# Fitting a two-helix minibinder to a hemerythrin domain

A protein surface that mixes oily and charged side chains poses a matching problem: a binder has to cover the hydrocarbon without stranding a charge away from water. Our target, a hemerythrin domain-containing protein from Azohydromonas caseinilytica, offers such a site, with leucines, isoleucines and methionines lying among glutamates, lysines and arginines on its helices.

Target sequence: MTTAASLCRPLAGIRSTCPGTPQSACPGATAAPREKPETPPQAGDQQKEQTAQRICKLLLMHAQLEEELLYPAARQALGRNDLIEEAKVEHASARDLIKQIQGMDPSEELYDAKVKVLGEYTKHHVQEEENELIPQLQQKGGLDLSALGRQMMTRRQELMQQMGVQEQQSA

Starting binder, 74 residues: MSKKKRERKARLERMVAEGFSEFMSERGNYSAEANLALVEGGPDAALKAAEKYLKKLKKARKRFMRVIEEAEAQ

Structure prediction before any mutation:
Amino acid sequence: MTTAASLCRPLAGIRSTCPGTPQSACPGATAAPREKPETPPQAGDQQKEQTAQRICKLLLMHAQLEEELLYPAARQALGRNDLIEEAKVEHASARDLIKQIQGMDPSEELYDAKVKVLGEYTKHHVQEEENELIPQLQQKGGLDLSALGRQMMTRRQELMQQMGVQEQQSA
Amino acid sequence: MSKKKRERKARLERMVAEGFSEFMSERGNYSAEANLALVEGGPDAALKAAEKYLKKLKKARKRFMRVIEEAEAQ
């Protein structure tokens, strides 16, 4: 008794018409190149990349303001200080991570992890300055924080124009 | 006379330091929170987080500017 029509249904799950000759066993399936498609990035990936680039520019501007103005003033007021030296190392590490992210396609395996680590690293860095460095500057005295703050606000506006970064409008 | 002036100067210096700290923190928090939101919820979530912290930064900047102006008038 032959049920040829019934046997065709199982063929959807089994390729018995492909005996599995080794040479033709799917050369393309064996080692799909890790090459990306030649097509442009998807719209969601492009928006994600543009958002990440904007955030990275703001972080670079943050680091530059501190290195140009805050840290020299803090070093002059406090002398050699582990917090300042650690902060400079943290800036160098953050710049390196930003450089890596900026050279990546958003679809790459480690992209999201690197952006997350950058965010967590930045948050820790800011908390250290708020909770330790700035209180030491206040306690020491002698540094005019109002004058420094005005210098940093002025310089920030210059850097935003130079880097092409704008704050939200309605403000 | 000089006691009251000294106390007012000390209070103003504390307000300047607090304003400076708040401004510096909100500048960094803006970027950090947007980065974390981007990974967890994509570009729209990053924008929403950025808008929340931009409002905080704007308020912190205004408070600090008022304190700076008061200190400069001394």

Every structure and binding effect here is computed, not measured. Each trial makes its swaps in the current lead, initially this starting binder, and is judged against it.

## F20G/L47Y

Does F20G/L47Y improve binding? No, predicted binding is far worse, and no reliable complex emerges. The binder's F20, on its first helix, nestles among the target's L70, I134, L145, L148, G149 and M152, while L47, on the second, only grazes Q168. Glycine probably leaves that oily pocket empty, though the tyrosine may contribute.

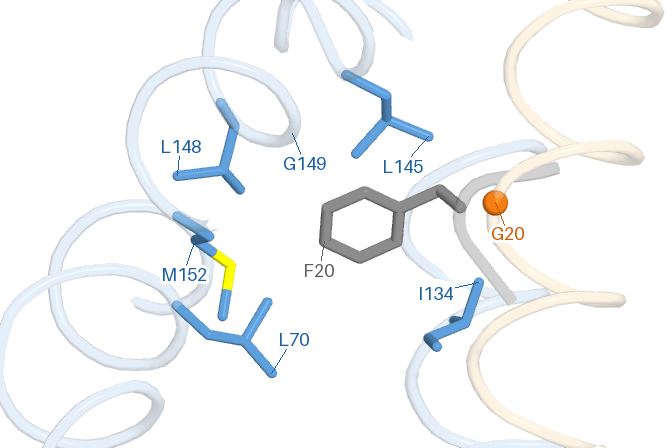
F20G laid onto the earlier pose near L70, I134 and L145, with the old side chain gray, the new orange and target residues blue. Each close-up shows one of several predicted models, with close polar atoms joined by dashes; only those that persist from model to model count as bonds in the text.

## F20R/L36F

Could F20R/L36F weaken the interaction? Yes, it likely weakens it severely, leaving the pose uncertain. Arginine would bring charge into the hydrophobic pocket, and phenylalanine adds bulk where the binder's L36 meets the target's K116, G119 and E120. Either could be responsible.

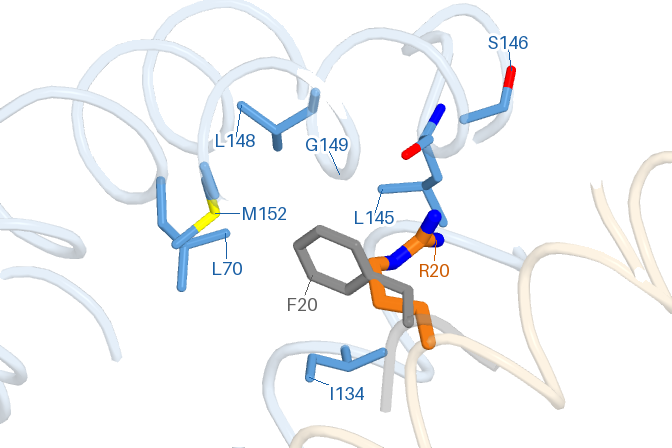
F20R laid onto the earlier pose near the target's L70, I134 and M152.

## L47I/E72S

What does L47I/E72S do to the interaction? It is predicted to loosen it drastically, with no dependable pose. Serine cannot keep the binder's E72 salt bridge to the target's R150. That seems the likelier cause, as L47 hardly reaches the target, but the swaps are not separated.

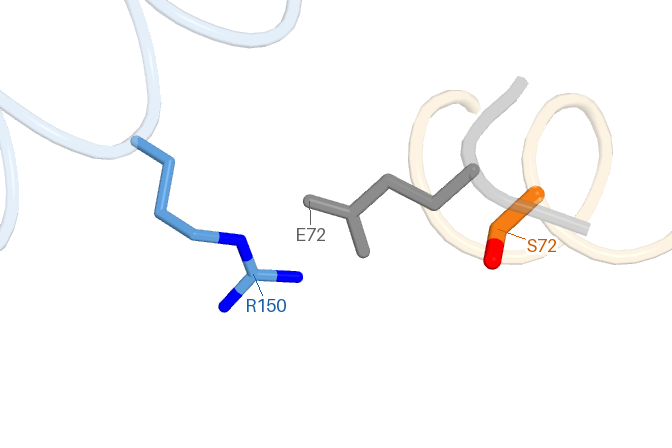
E72S laid onto the earlier pose beside the target's R150.

## F20Y/D44E

Is binding diminished in the F20Y/D44E variant? Yes, the prediction is weaker and the binder's placement unsure. The binder's D44 merely brushes the target's Q47, so suspicion falls on the tyrosine, whose hydroxyl may be unwelcome in the oily pocket.

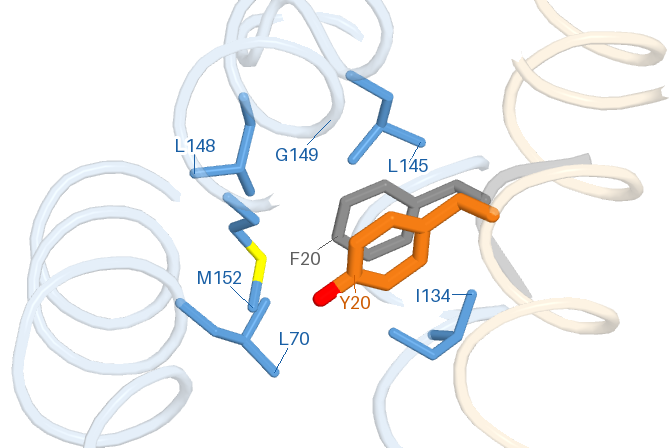
F20Y among the target's L70, I134, L145 and M152.

## N35S

Is complex formation favoured or disfavoured by N35S? Favoured, by the prediction. The binder's N35, on the first helix, rests against the target's I55 and V115. Serine keeps the I55 contact and hydrogen-bonds to the V115 backbone, suggesting that a smaller polar group fits this spot better. This becomes the current lead.

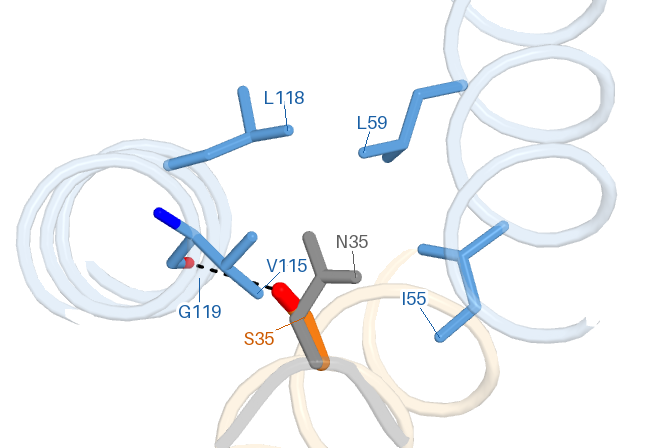
N35S beside the target's I55, V115 and G119.

## F23H

Does F23H make the binder hold on better? No, predicted binding stays about the same. Either ring lies against the target's M153, although the binder's M24 loses touch with I134, and its R27 with H62. The current lead keeps phenylalanine.

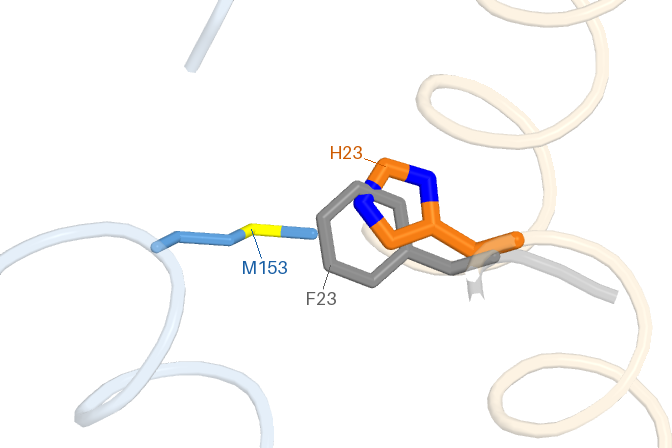
F23H against the target's M153.

## V16T/D44Y

Could V16T/D44Y weaken the interaction? Yes, it likely does. Threonine keeps the binder's V16 contacts with the target's L145 and S146, but puts a hydroxyl near the leucine, while Y44 finds no lasting partner. The binder's S35 also loses its hydrogen bond to V115, a distant effect these contacts don't explain.

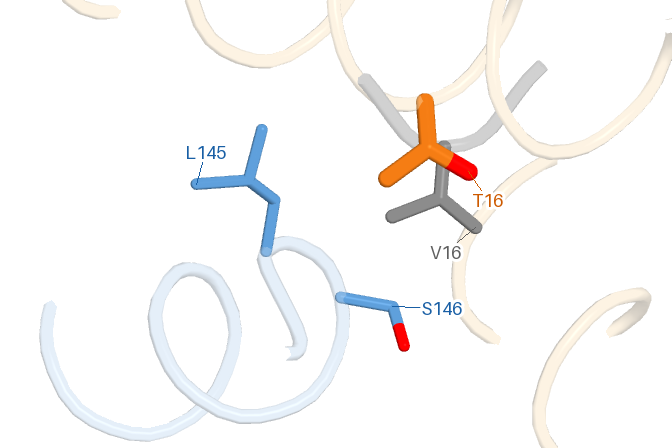
V16T beside the target's L145 and S146.

## V16N/V39D

What does V16N/V39D do to the interaction? It loosens it sharply in the prediction, and no trustworthy pose remains. Both binder valines turn polar: one beside the target's L145, the other against D112, V115 and K116. Aspartate may be repelled by D112, though either swap could hurt.

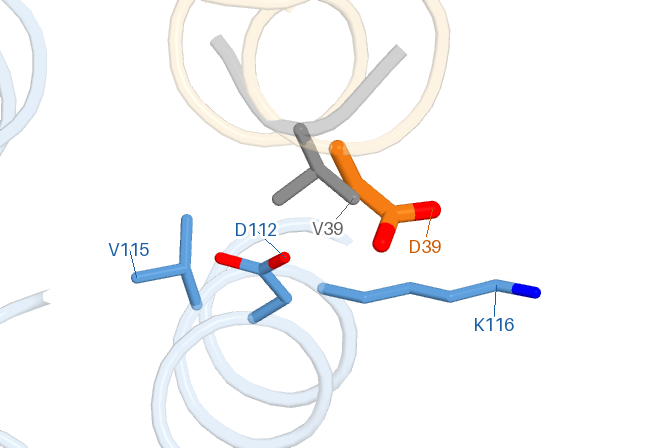
V39D near the target's D112, V115 and K116.

## M24H/P43I

Is binding diminished by M24H/P43I? No, it is predicted to be enhanced. The binder's M24 lies against the target's E66, I134 and M152. Histidine gives up M152 but keeps I134 and hydrogen-bonds to E66 and E129, a plausible match for this acidic patch.

On the second helix, isoleucine retains proline's contacts with the target's Q47 and K48 and may steady the backbone. The credit cannot be divided, and both swaps join the current lead.

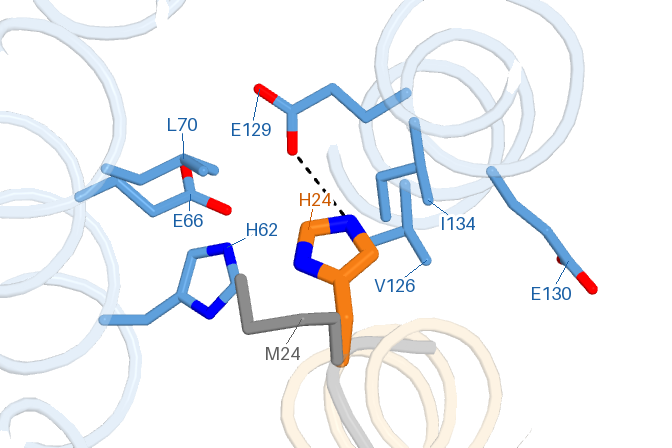
M24H among the target's E66, E129 and I134.

## L38V/R61L

Does L38V/R61L favour or disfavour complex formation? The prediction strongly disfavours it and settles on no pose. Valine has less reach than the binder's L38, which touches the target's K48, T51 and A52. Replacing the binder's R61, next to M153, removes a possible repulsion from R156 but also a salt bridge to E167. Which loss matters more is unclear.

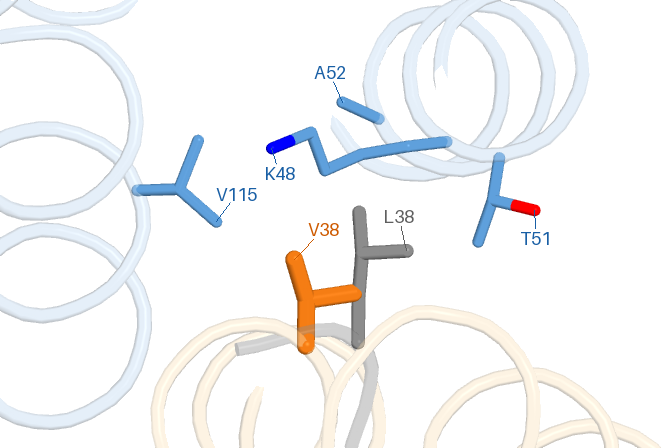
L38V near the target's K48, T51 and A52.

## R27Y/E72A

Does R27Y/E72A improve binding? No, computed binding falls steeply. The binder's R27 hydrogen-bonds to the target's H62 and leans on L65 and R156. Tyrosine touches H62 and R156 without that bond, and the binder's H24 stops packing against E129 and I134. Alanine also forfeits the R150 salt bridge, so both swaps remove a polar link.

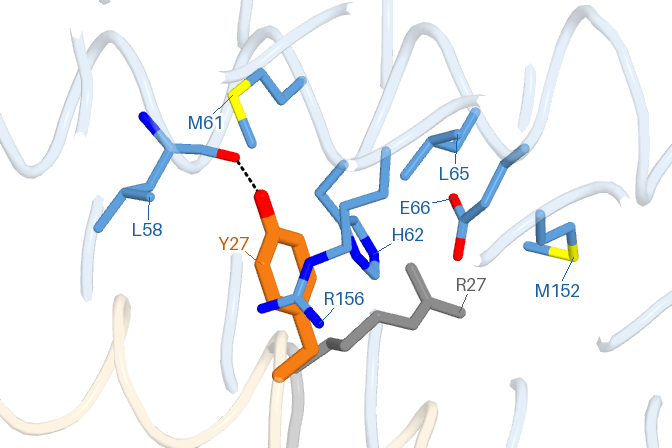
R27Y near the target's H62, L65 and R156.

## A32D/I43E

Could A32D/I43E weaken the interaction? Yes, probably by a wide margin, with no convincing pose. The binder's A32 tucks against the target's G119, T122 and K123, where a carboxylate may lack room and water. Glutamate also replaces isoleucine's hydrocarbon against Q47 and K48. Nearby lysines apparently cannot rescue this pair.

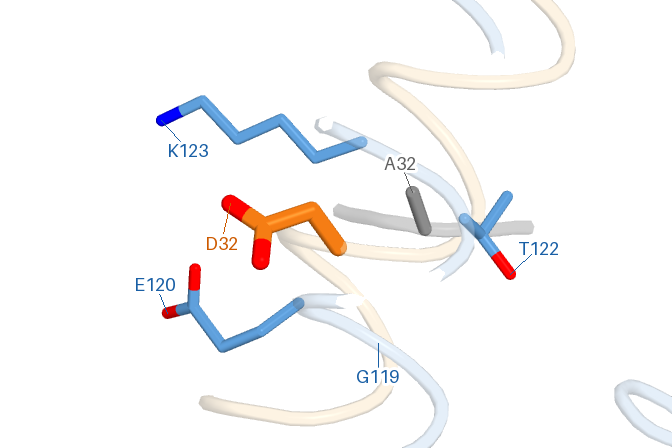
A32D beside the target's G119, T122 and K123.

## V16P

What does V16P do to the interaction? It is expected to loosen it greatly, and the pose becomes unreliable. Proline lacks the backbone NH that a helix needs, so it probably distorts the stretch presenting the binder's residues 16 and 20 to the target's L145.

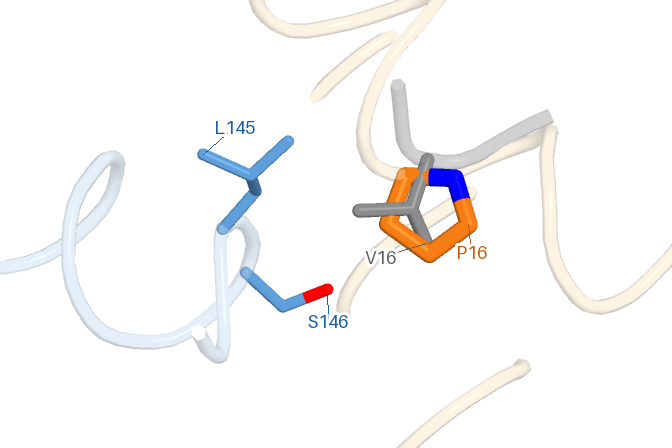
V16P beside the target's L145 and S146.

## R27N/I43K

Is binding diminished with R27N/I43K? Yes, according to the model. Asparagine hydrogen-bonds to the target's R156 but abandons H62 and L65. Lysine keeps Q47 and loses K48, perhaps through charge repulsion. Elsewhere, the binder's A17 backbone gains a hydrogen bond to Q138 and S21 replaces S25 in bonding to E130, apparently without making up the loss.

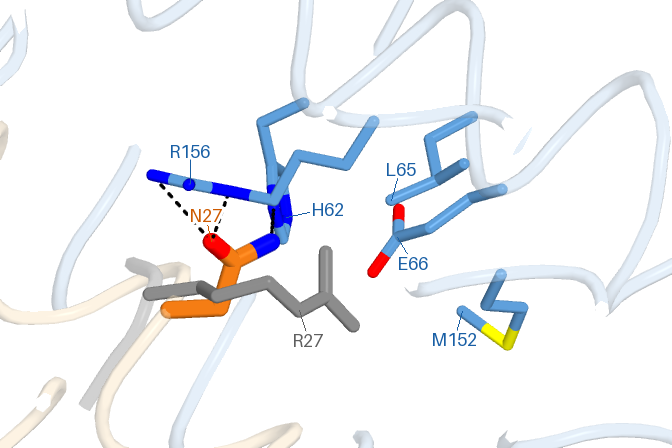
R27N near the target's H62, L65 and R156.

## N29K

Is complex formation favoured or disfavoured by N29K? Disfavoured, in the calculation. The binder's N29 only skims the target's V126, whereas lysine forms a salt bridge with E130. However, the binder's H24 shifts its packing from E129 and I134 to H62 and E66, and R27 loses its H62 hydrogen bond. The new bridge may cost more in rearrangement than it earns.

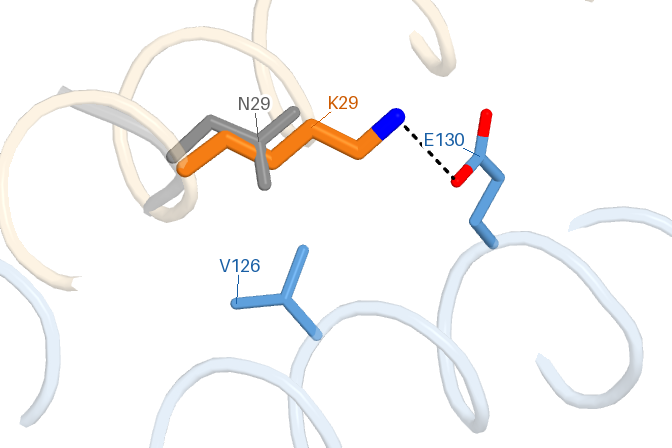
N29K near the target's V126 and E130.

## F64V

Does F64V make the binder bind better? No, it is predicted to bind much worse, with no credible pose. The binder's F64, on the second helix, covers the target's G149 and M153. Glycine leaves room for a broad ring, and valine is probably too short to fill it.

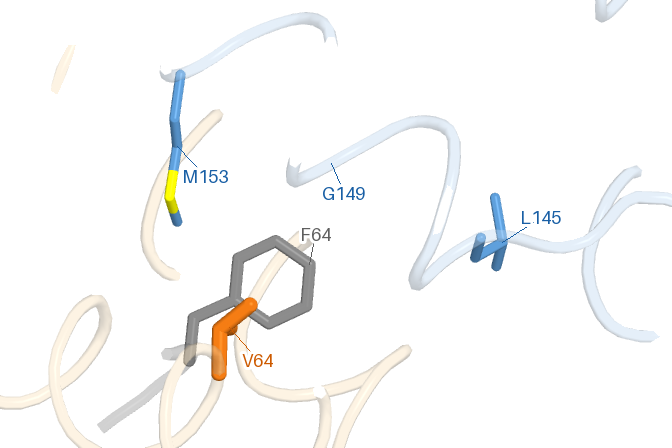
F64V laid onto the earlier pose near the target's G149 and M153.

## E33Q/L47T

Could E33Q/L47T weaken the interaction? Unlikely; it should strengthen it. Glutamine reduces the binder's E33 salt bridge with the target's K123 to a glancing touch, and threonine drops L47's faint contact with Q47. The binder's S31 gains contact with L58, while its R61 loses the bridge to E167. These contacts do not explain the gain. Both swaps enter the current lead.

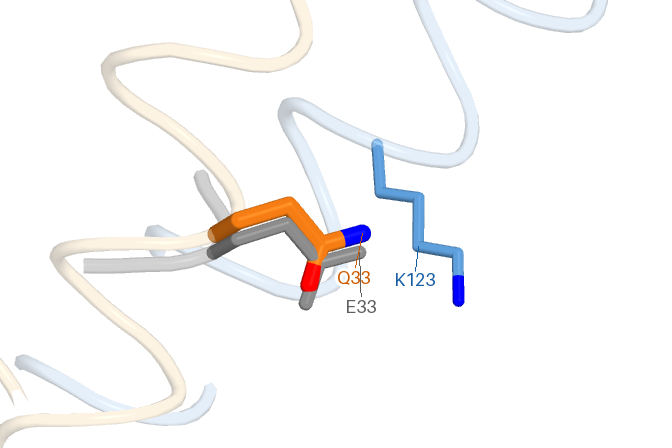
E33Q beside the target's K123.

## What this target wants

The best design carries M24H/E33Q/N35S/P43I/L47T and is predicted to bind far better than the start, with a confidently modelled interface.

Final binder: MSKKKRERKARLERMVAEGFSEFHSERGNYSAQASLALVEGGIDAATKAAEKYLKKLKKARKRFMRVIEEAEAQ

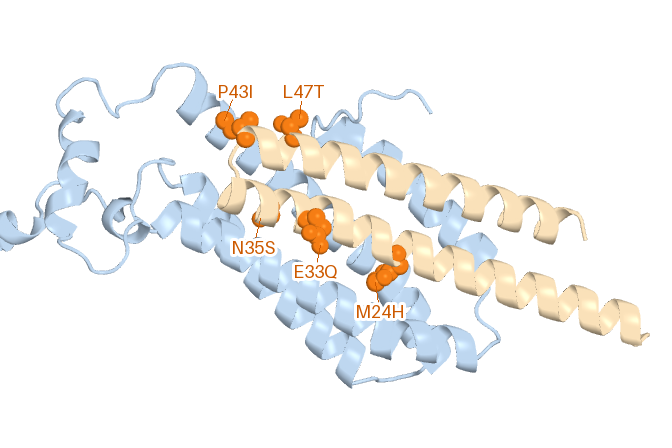
The final complex, with the target pale blue, the binder pale orange and the changed side chains as orange spheres.

The predictions favour hydrophobic cover around the target's L145, G149 and M153, supplied by the binder's V16, F20 and F64. Position 23 accepts either phenylalanine or histidine. Further along, they favour a small A32, a serine at 35 that reaches the target's V115 and G119 backbone, and hydrocarbon at 36, 38, 39 and 43, although only serine's benefit is isolated here.

Among polar contacts, the best predictions have the binder's H24 bonding to the target's E66 and E129, R27 near H62 and E66, and E72 paired with R150, though each is tested only alongside another swap. They argue against proline at 16, a small side chain at 64, lysine at 29 and, less directly, an empty or polar pocket at 20. An extra salt bridge is no guarantee of better predicted binding, especially when it disturbs neighbouring contacts.